Side-chain swaps in a nanobody against an AsnC-like protein

The target is an AsnC-like helix-turn-helix protein from Defluviimonas.

Target sequence: MRCVFVQFRCHPGQTYGVADAIYDREVVSELYSTSGEYDLMAKVYVPEDADVGHWLNEKLFDIPGISRTLTTMTFRAF

Starting nanobody, numbered sequentially along the chain: QVQLQESGGGLVQPGGSLTLSCAASGYDFGRNGMGWFRQAPGKENEGVAAISFLGFIITYADSVKGRFTISRDNAKDTVYLRMNSLKPEDTAIYYCASGFRASRLDSTPSYWGQGTQVTVSS

In silico complex, binder last:
């Protein structure tokens, strides 16, 4: 499994519904509300052999209420 | 260790109402759905209703839509199933369940209660 971080910008008033749907997808290990340009930050484990972009589109990005995402790839945990 | 305790079952006339409660304790993992499954005599287990952790996703079996309402109170870790317009075919053991997707009633829950009998008979 490969760890990536995904930030979500949500349409006004929809952040909690989006968070609920993200949890229901059972693919995130941690999910937080955040300040700044994005509303949510998720820690996601992606299969080592998966195309990360395609995998995230299938698992998370079809959720209604998301306006933008930012995926941060990781290379090494310390 | 997750414990689920159902209550509120019983005998009711056709057209009557009943409210089931499920109190969850000891559960520490996941922000997954909770809900209700039932097993009628001689039939396989079927999903009845499910609700997501924050309550934005609610799913009902077609056979209960419009008659049953699921809700949850996270301050009490309790899920409710309000059953109206009950029919003899609703007779079953109703199990509280957790650890599954609220958007799908065909998944296998990770945790089950002991069950409570609902009997709809004149």
């Amino acid at each position: 499994m490969r760890c990536v971080f995904v930030q979500f910008r949500c349409h006004p008033g929809q952040t909690y519904g989006v968070a609920d749907a993200i949890y229901d997808r059972e693919v995130v290990s941690e999910l937080y509300s955040t300040s700044g340009e994005y509303d949510l930050m998720a820690k996601v484990y992606v299969p080592e052999d998966a195309d990360v972009g395609h995998w995230l589109n299938e698992k998370l990005f079809d959720i209604p209420g998301i306006s933008r995402t930012l995926t941060t790839m990781t290379f090494r945990a310390f | 260790q997750v414990q689920l305790q159902e209550s509120g079952g019983g005998l009711v006339q056709p057209g009557g109402s009943l409210t089931l409660s499920c109190a969850a304790s000891g559960y520490d993992f996941g922000r997954n759905g909770m809900g209700w499954f039932r097993q009628a005599p001689g039939k396989e287990n079927e999903g009845v209703a499910a609700i997501s952790f924050l309550g934005f996703i609610i799913t009902y079996a077609d056979s209960v839509k419009g008659r049953f309402t699921i809700s949850r109170d996270n301050a009490k870790d309790t899920v409710y199933l309000r059953m109206n317009s009950l029919k003899p075919e609703d007779t079953a053991i109703y199990y509280c369940a957790s650890g599954f997707r609220a958007s799908r009633l065909d998944s296998t829950p990770s945790y089950w209660g002991q069950g409570t009998q609902v009997t709809v008979s004149s």

Every structure and binding effect here comes from computation, and none has been measured.

1. We begin with G33T/L54F. In the nanobody, G33 of CDR1 grazes target D24, while L54 of CDR2 rests against Y16 and D20 on a target helix. The candidate is predicted to bind more tightly and becomes the current lead. F54 keeps the backbone hydrogen bond to D20 and also reaches target A19, while T33 still only grazes D24. The larger ring may cover the helix better, though either swap could be responsible.

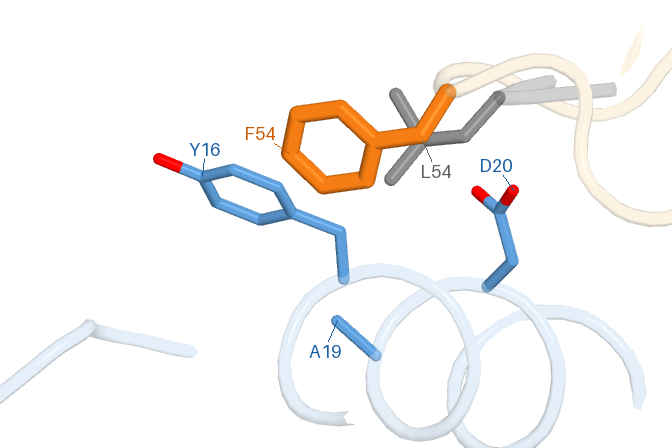
L54F beside target Y16, A19 and D20, with the old side chain gray, the new one orange and target residues blue. Only one of the repeated predictions is pictured each time, with dashes for its possible hydrogen bonds; the text follows the consensus of the predictions, so the two can differ.

2. Next is R101A, in CDR3. The arginine lies against target D24 and E26 and hydrogen-bonds to both. Computed binding goes up, so we keep the swap. Alanine touches both residues but makes neither bond. The contacts don't explain the gain; perhaps holding a long, flexible arginine in place costs more than its bonds return.

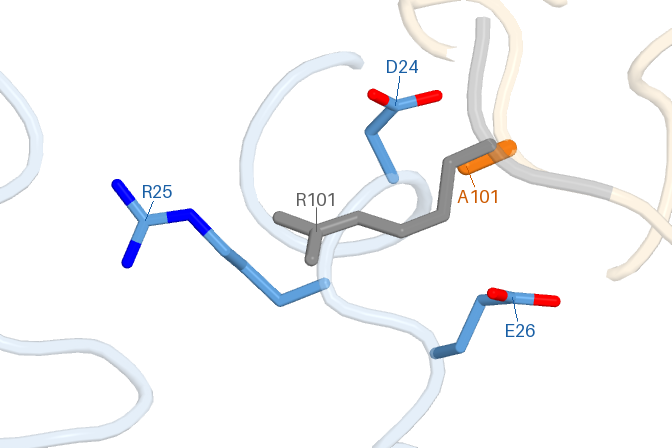
R101A with target D24, R25 and E26.

3. F53Y/A102D alters two nanobody residues that bond through their backbones, F53 to target D20 and A102 to target D24. The pair is predicted to be very harmful and is dropped. No reliable binding pose emerges. An aspartate beside the acidic D24 could be repelled, but the tyrosine may contribute too.

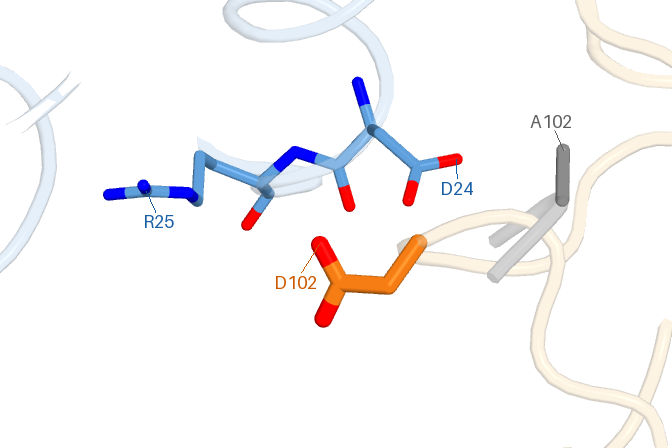
A102D, laid onto the earlier design's pose, with target D24 and R25.

4. In F54Y/G99L, the phenylalanine covers target Y16, A19 and D20, and the CDR3 glycine has no lasting target contact. This candidate is predicted to bind much more weakly, so the current lead stands. Y54 keeps the same contacts and L99 makes none. Nanobody I57 gains contact with target A21, but F53 loses its bond to D20. The added hydroxyl or the bulky leucine may shift the loops.

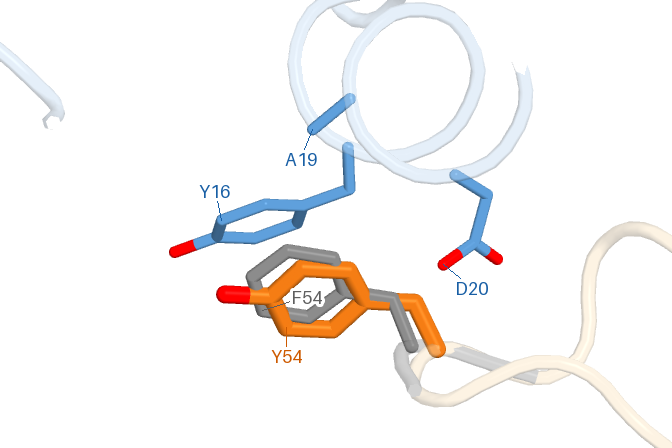
F54Y against target Y16, A19 and D20.

5. Now take R31I/F56T/F100L. Nanobody R31 brushes target Y23 and S29, F56 lies on Y16, G17 and D20, and F100 skims E26. Together the swaps are expected to enhance affinity, and all are carried forward. I31 packs against target L31 and Y32 and bonds backbone to backbone with L31, as at the edge of a sheet. T56 adds a hydrogen bond to D20, while L100 stays peripheral. Nanobody N32 and T33 settle against target Y23, and S107 bonds to E26. Both the strand pairing and the threonine hydroxyl are plausible contributors.

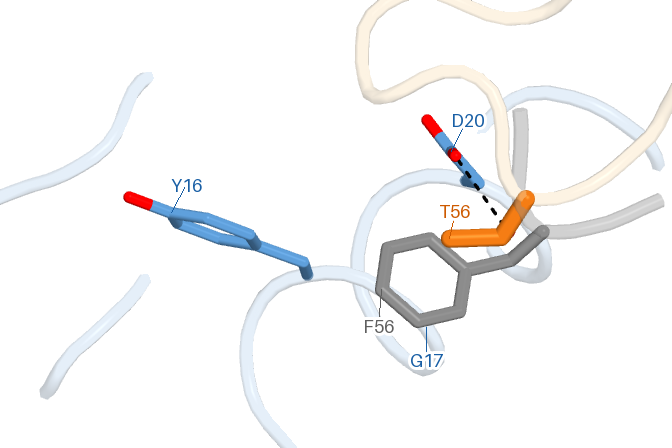
F56T near target Y16, G17 and D20.

6. F29S/G30K changes two CDR1 residues at the target's strand: F29 lightly touches Y32, and G30 brushes L31 and Y32. The pair is predicted to be helpful and gives us a new current lead. K30 packs on target E30 and Y32, S29 makes only glancing contact, and nanobody N32 eases off Y23. Lysine probably suits this spot, with a long chain for the ring and a positive charge near the glutamate, although it is not tested alone.

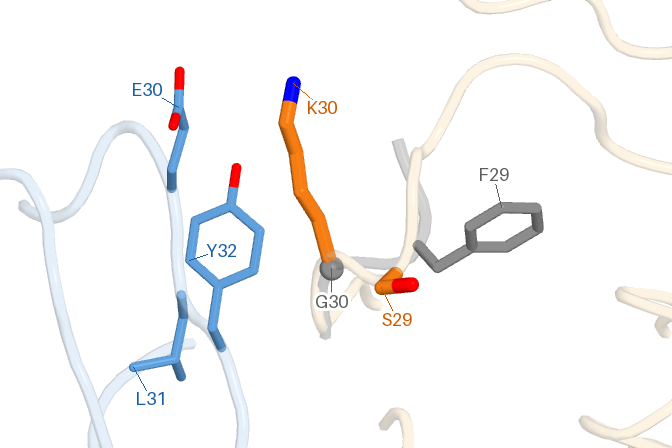
G30K/F29S alongside target E30, L31 and Y32.

7. With S29T/K30Y we revisit that serine, which skims target L31 and Y32, and that lysine, which lies on E30 and Y32. Computed binding goes down, and we keep the current lead. Y30 retains the packing and adds a hydrogen bond to target Y32, while T29 loses touch. The new bond may not make up for the missing charge near E30.

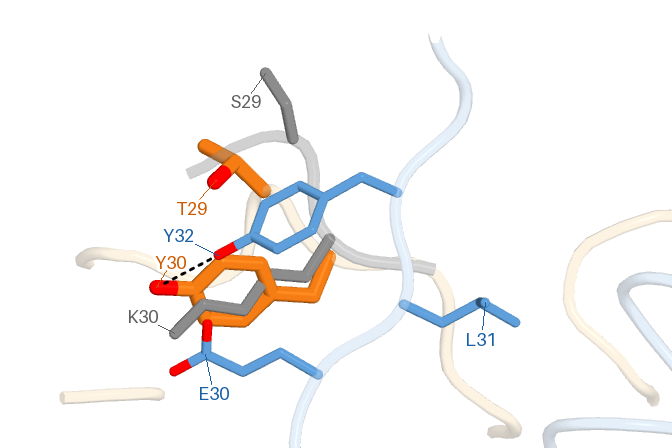
K30Y/S29T alongside target E30, L31 and Y32.

8. S52N replaces a CDR2 serine that sits against target D20 and hydrogen-bonds to it. The swap is expected to reduce affinity sharply and is set aside. The nanobody no longer has a dependable pose. Asparagine can donate hydrogen bonds too, so its greater size or different geometry is the likely problem.

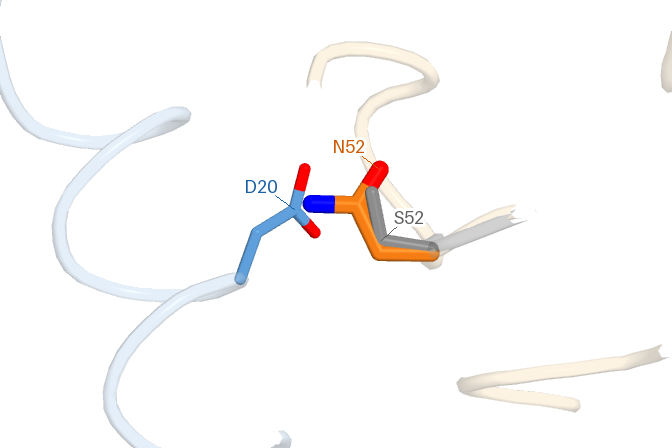
S52N, laid onto the earlier design's pose, with target D20.

9. S52E exchanges the same partner of target D20 for glutamate. This candidate is predicted to bind far more weakly, so serine stays. Again the pose is uncertain. Glutamate is larger, normally cannot donate the bond, and would probably repel the aspartate.

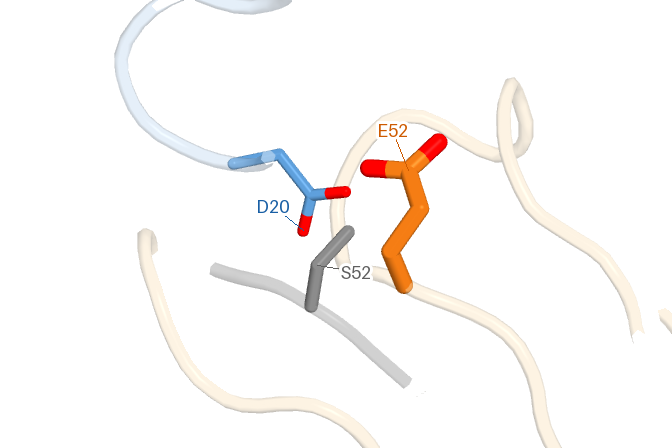
S52E with target D20.

10. K30G/T33G restores two starting glycines, removing the lysine on target E30 and Y32 and the threonine on Y23. Computed binding falls steeply, and the current lead is unchanged. Both glycines merely graze the target, although nanobody N32 now packs on Y23 and A101 on D24. Lost side-chain packing and a floppier CDR1 could both matter.

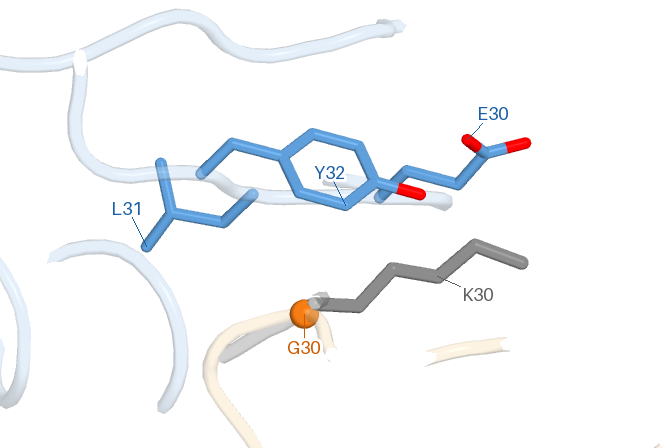
K30G near target E30, L31 and Y32.

11. Consider S52Y/G55A, where the serine bonds to target D20 and the glycine does so through its backbone. The pair is predicted to be strongly harmful and is not kept. No convincing pose is found. A third larger residue at 52 fits the idea that space is tight, though alanine might also strain the CDR2 turn.

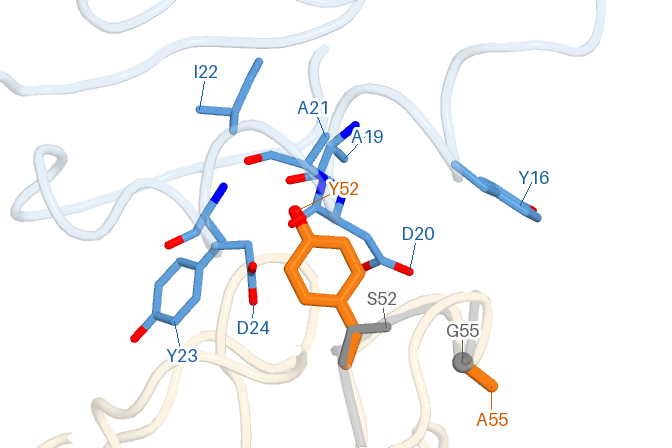
S52Y/G55A, laid onto the earlier design's pose, with target Y16 and A19 through D24.

12. I31H/A101H replaces the isoleucine paired with target L31 and packed on Y32, and the alanine touching E26. A large reduction in affinity is expected, so the current lead holds. H101 bonds to target D24 and E26, but H31 leaves the strand for Y23, and nanobody K30 and T33 lose their packing. New CDR3 bonds apparently cannot compensate for a displaced CDR1.

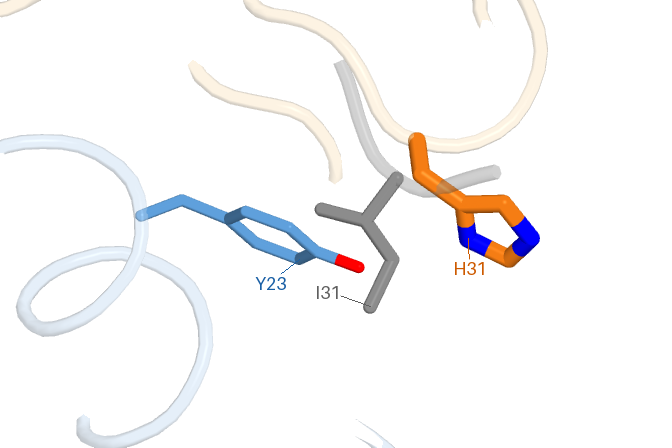
I31H with target Y23, the old binder laid onto the new pose.

13. Next comes N32D/T56I. Nanobody N32 grazes target Y23; T56 touches Y16, G17 and D20, bonding to D20 through both backbone and side chain. Computed binding drops substantially, and neither swap is retained. D32 packs on Y23 and bonds to it, while I56 keeps only the Y16 contact and the backbone bond. Losing the hydroxyl may be costly, as may adding negative charge near an acidic surface.

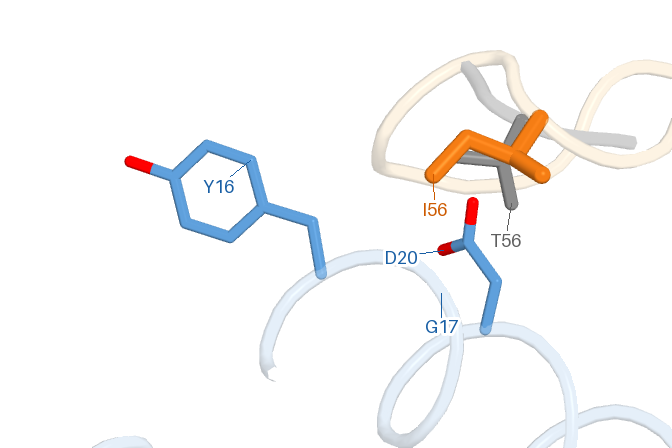
T56I with target Y16, G17 and D20.

14. I31H/T56S changes the isoleucine on target L31 and Y32 and the threonine bonded to D20. The candidate is predicted to bind much more weakly, and we discard it. Its pose is unresolved. Serine preserves a hydroxyl, so suspicion falls on histidine, shared with candidate 12, though threonine's methyl group may also matter.

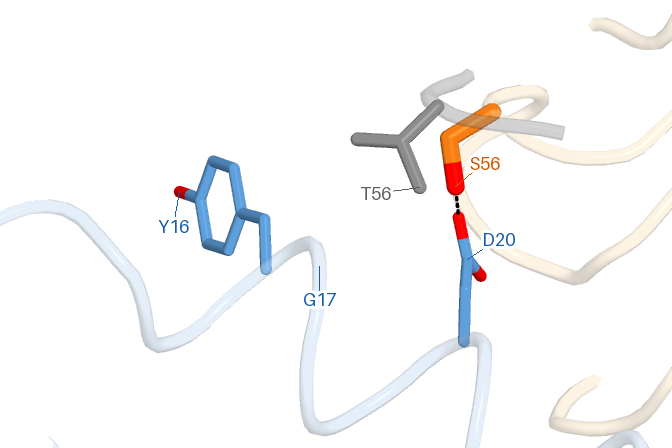
T56S with target Y16, G17 and D20.

15. In F54Y/S103Y, the phenylalanine lies on target Y16, A19 and D20, and the CDR3 serine bonds to D24 through backbone and side chain. The pair is expected to reduce affinity greatly, leaving the current lead in place. There is no trustworthy pose. Tyrosine at 103 is probably too long to reproduce serine's bond, and Y54 is again a possible contributor.

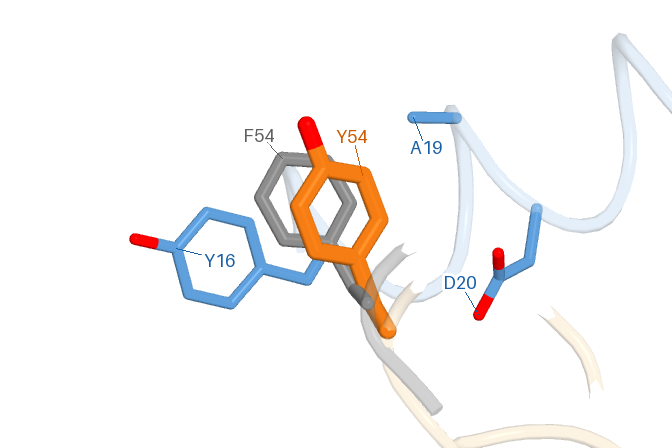
F54Y beside target Y16, A19 and D20.

16. N32D/S107G alters the asparagine brushing target Y23 and a CDR3 serine bonded to target E26. It is predicted to be harmful and is not adopted. D32 again packs on Y23 and bonds to it, while G107 makes no lasting contact. The lost E26 bond, the added negative charge, or both may outweigh that gain.

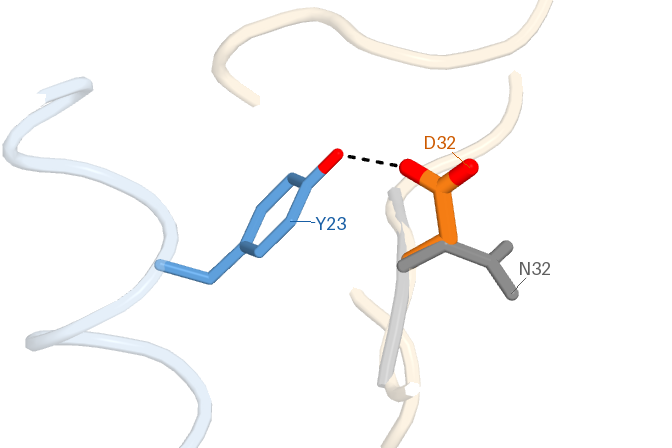
N32D beside target Y23.

17. G55Y/S107T replaces the glycine whose backbone bonds to target D20 and the serine bonded to E26. Computed binding goes down markedly, so both original residues stay. The nanobody cannot be placed with confidence. Glycine permits backbone angles that other residues resist, which could explain this and contribute to candidate 11, but T107 is not cleared.

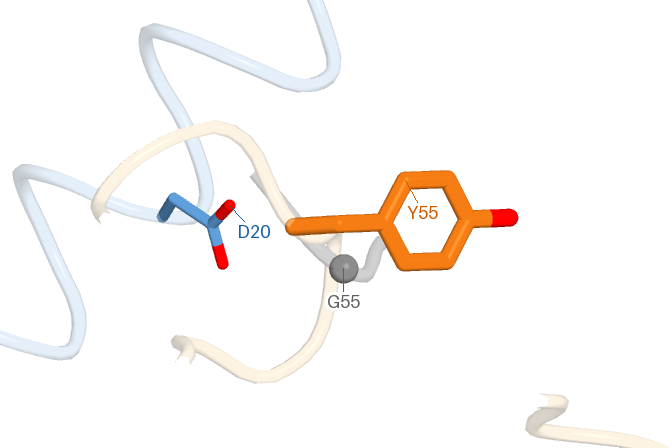
G55Y near target D20.

18. T56N/I57E/S103K changes the threonine bonded to target D20, the isoleucine lying on D20 and D24, and the serine bonded to D24. This candidate is predicted to bind far more weakly and is not carried forward. No reliable pose results. Glutamate would face two aspartates, and asparagine and lysine may be too long to replace the short hydroxyl bonds.

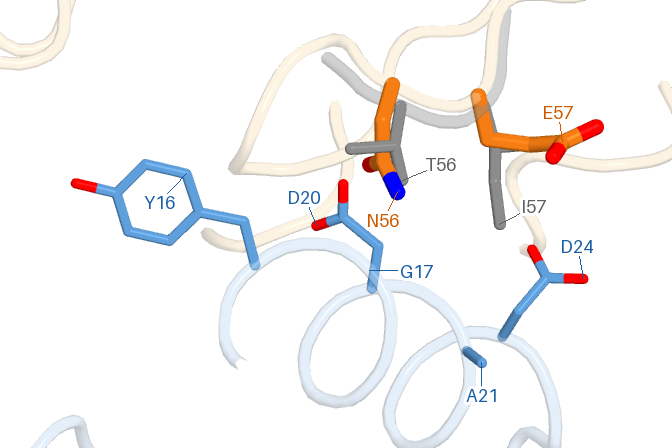
T56N/I57E, laid onto the earlier design's pose, with target Y16, G17, D20, A21 and D24.

The best design is candidate 6, carrying F29S/G30K/R31I/G33T/L54F/F56T/F100L/R101A. It has a confidently modelled interface and is predicted to bind much more tightly than the start.

Final sequence: QVQLQESGGGLVQPGGSLTLSCAASGYDSKINTMGWFRQAPGKENEGVAAISFFGTIITYADSVKGRFTISRDNAKDTVYLRMNSLKPEDTAIYYCASGLAASRLDSTPSYWGQGTQVTVSS

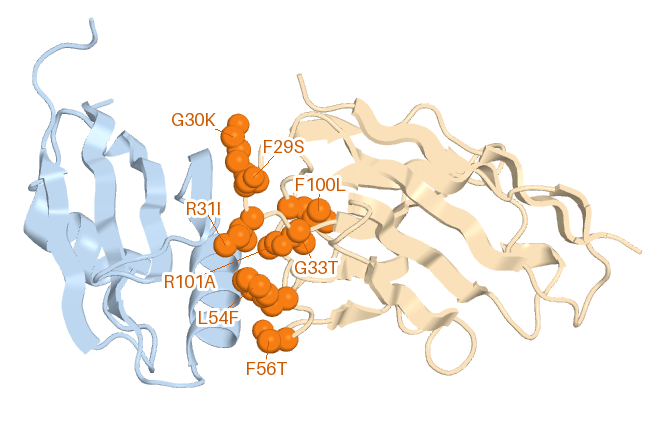
The final complex, with the target pale blue, the nanobody pale orange and side chains that differ from the start as orange spheres.

So what does this target want? The predictions favor short hydrogen-bond donors around its acidic residues. Target D20 is held by nanobody S52 and T56 and the backbone of residues 53 to 56, so keep those hydroxyls and the glycine at 55. Target D24 bonds to S103 and the backbone of A102, while E26 bonds to S107 and forms a salt bridge with R104.

Around these bonds, the predictions favor close packing: nanobody F54 over target Y16 and A19, I57 along the same helix, T33 on Y23 and a small alanine at 101. At the target's strand, they favor a hydrophobic, strand-forming isoleucine at nanobody position 31 and a long, positive lysine at 30 beside target E30.

They disfavor larger residues at nanobody position 52 and, with less certainty because those swaps came in combination, histidine at 31, tyrosine at 54, bulk at 55 or 103, and new negative charges facing the target. An extra hydrogen bond does not guarantee better computed binding, especially when an existing contact is lost along the way.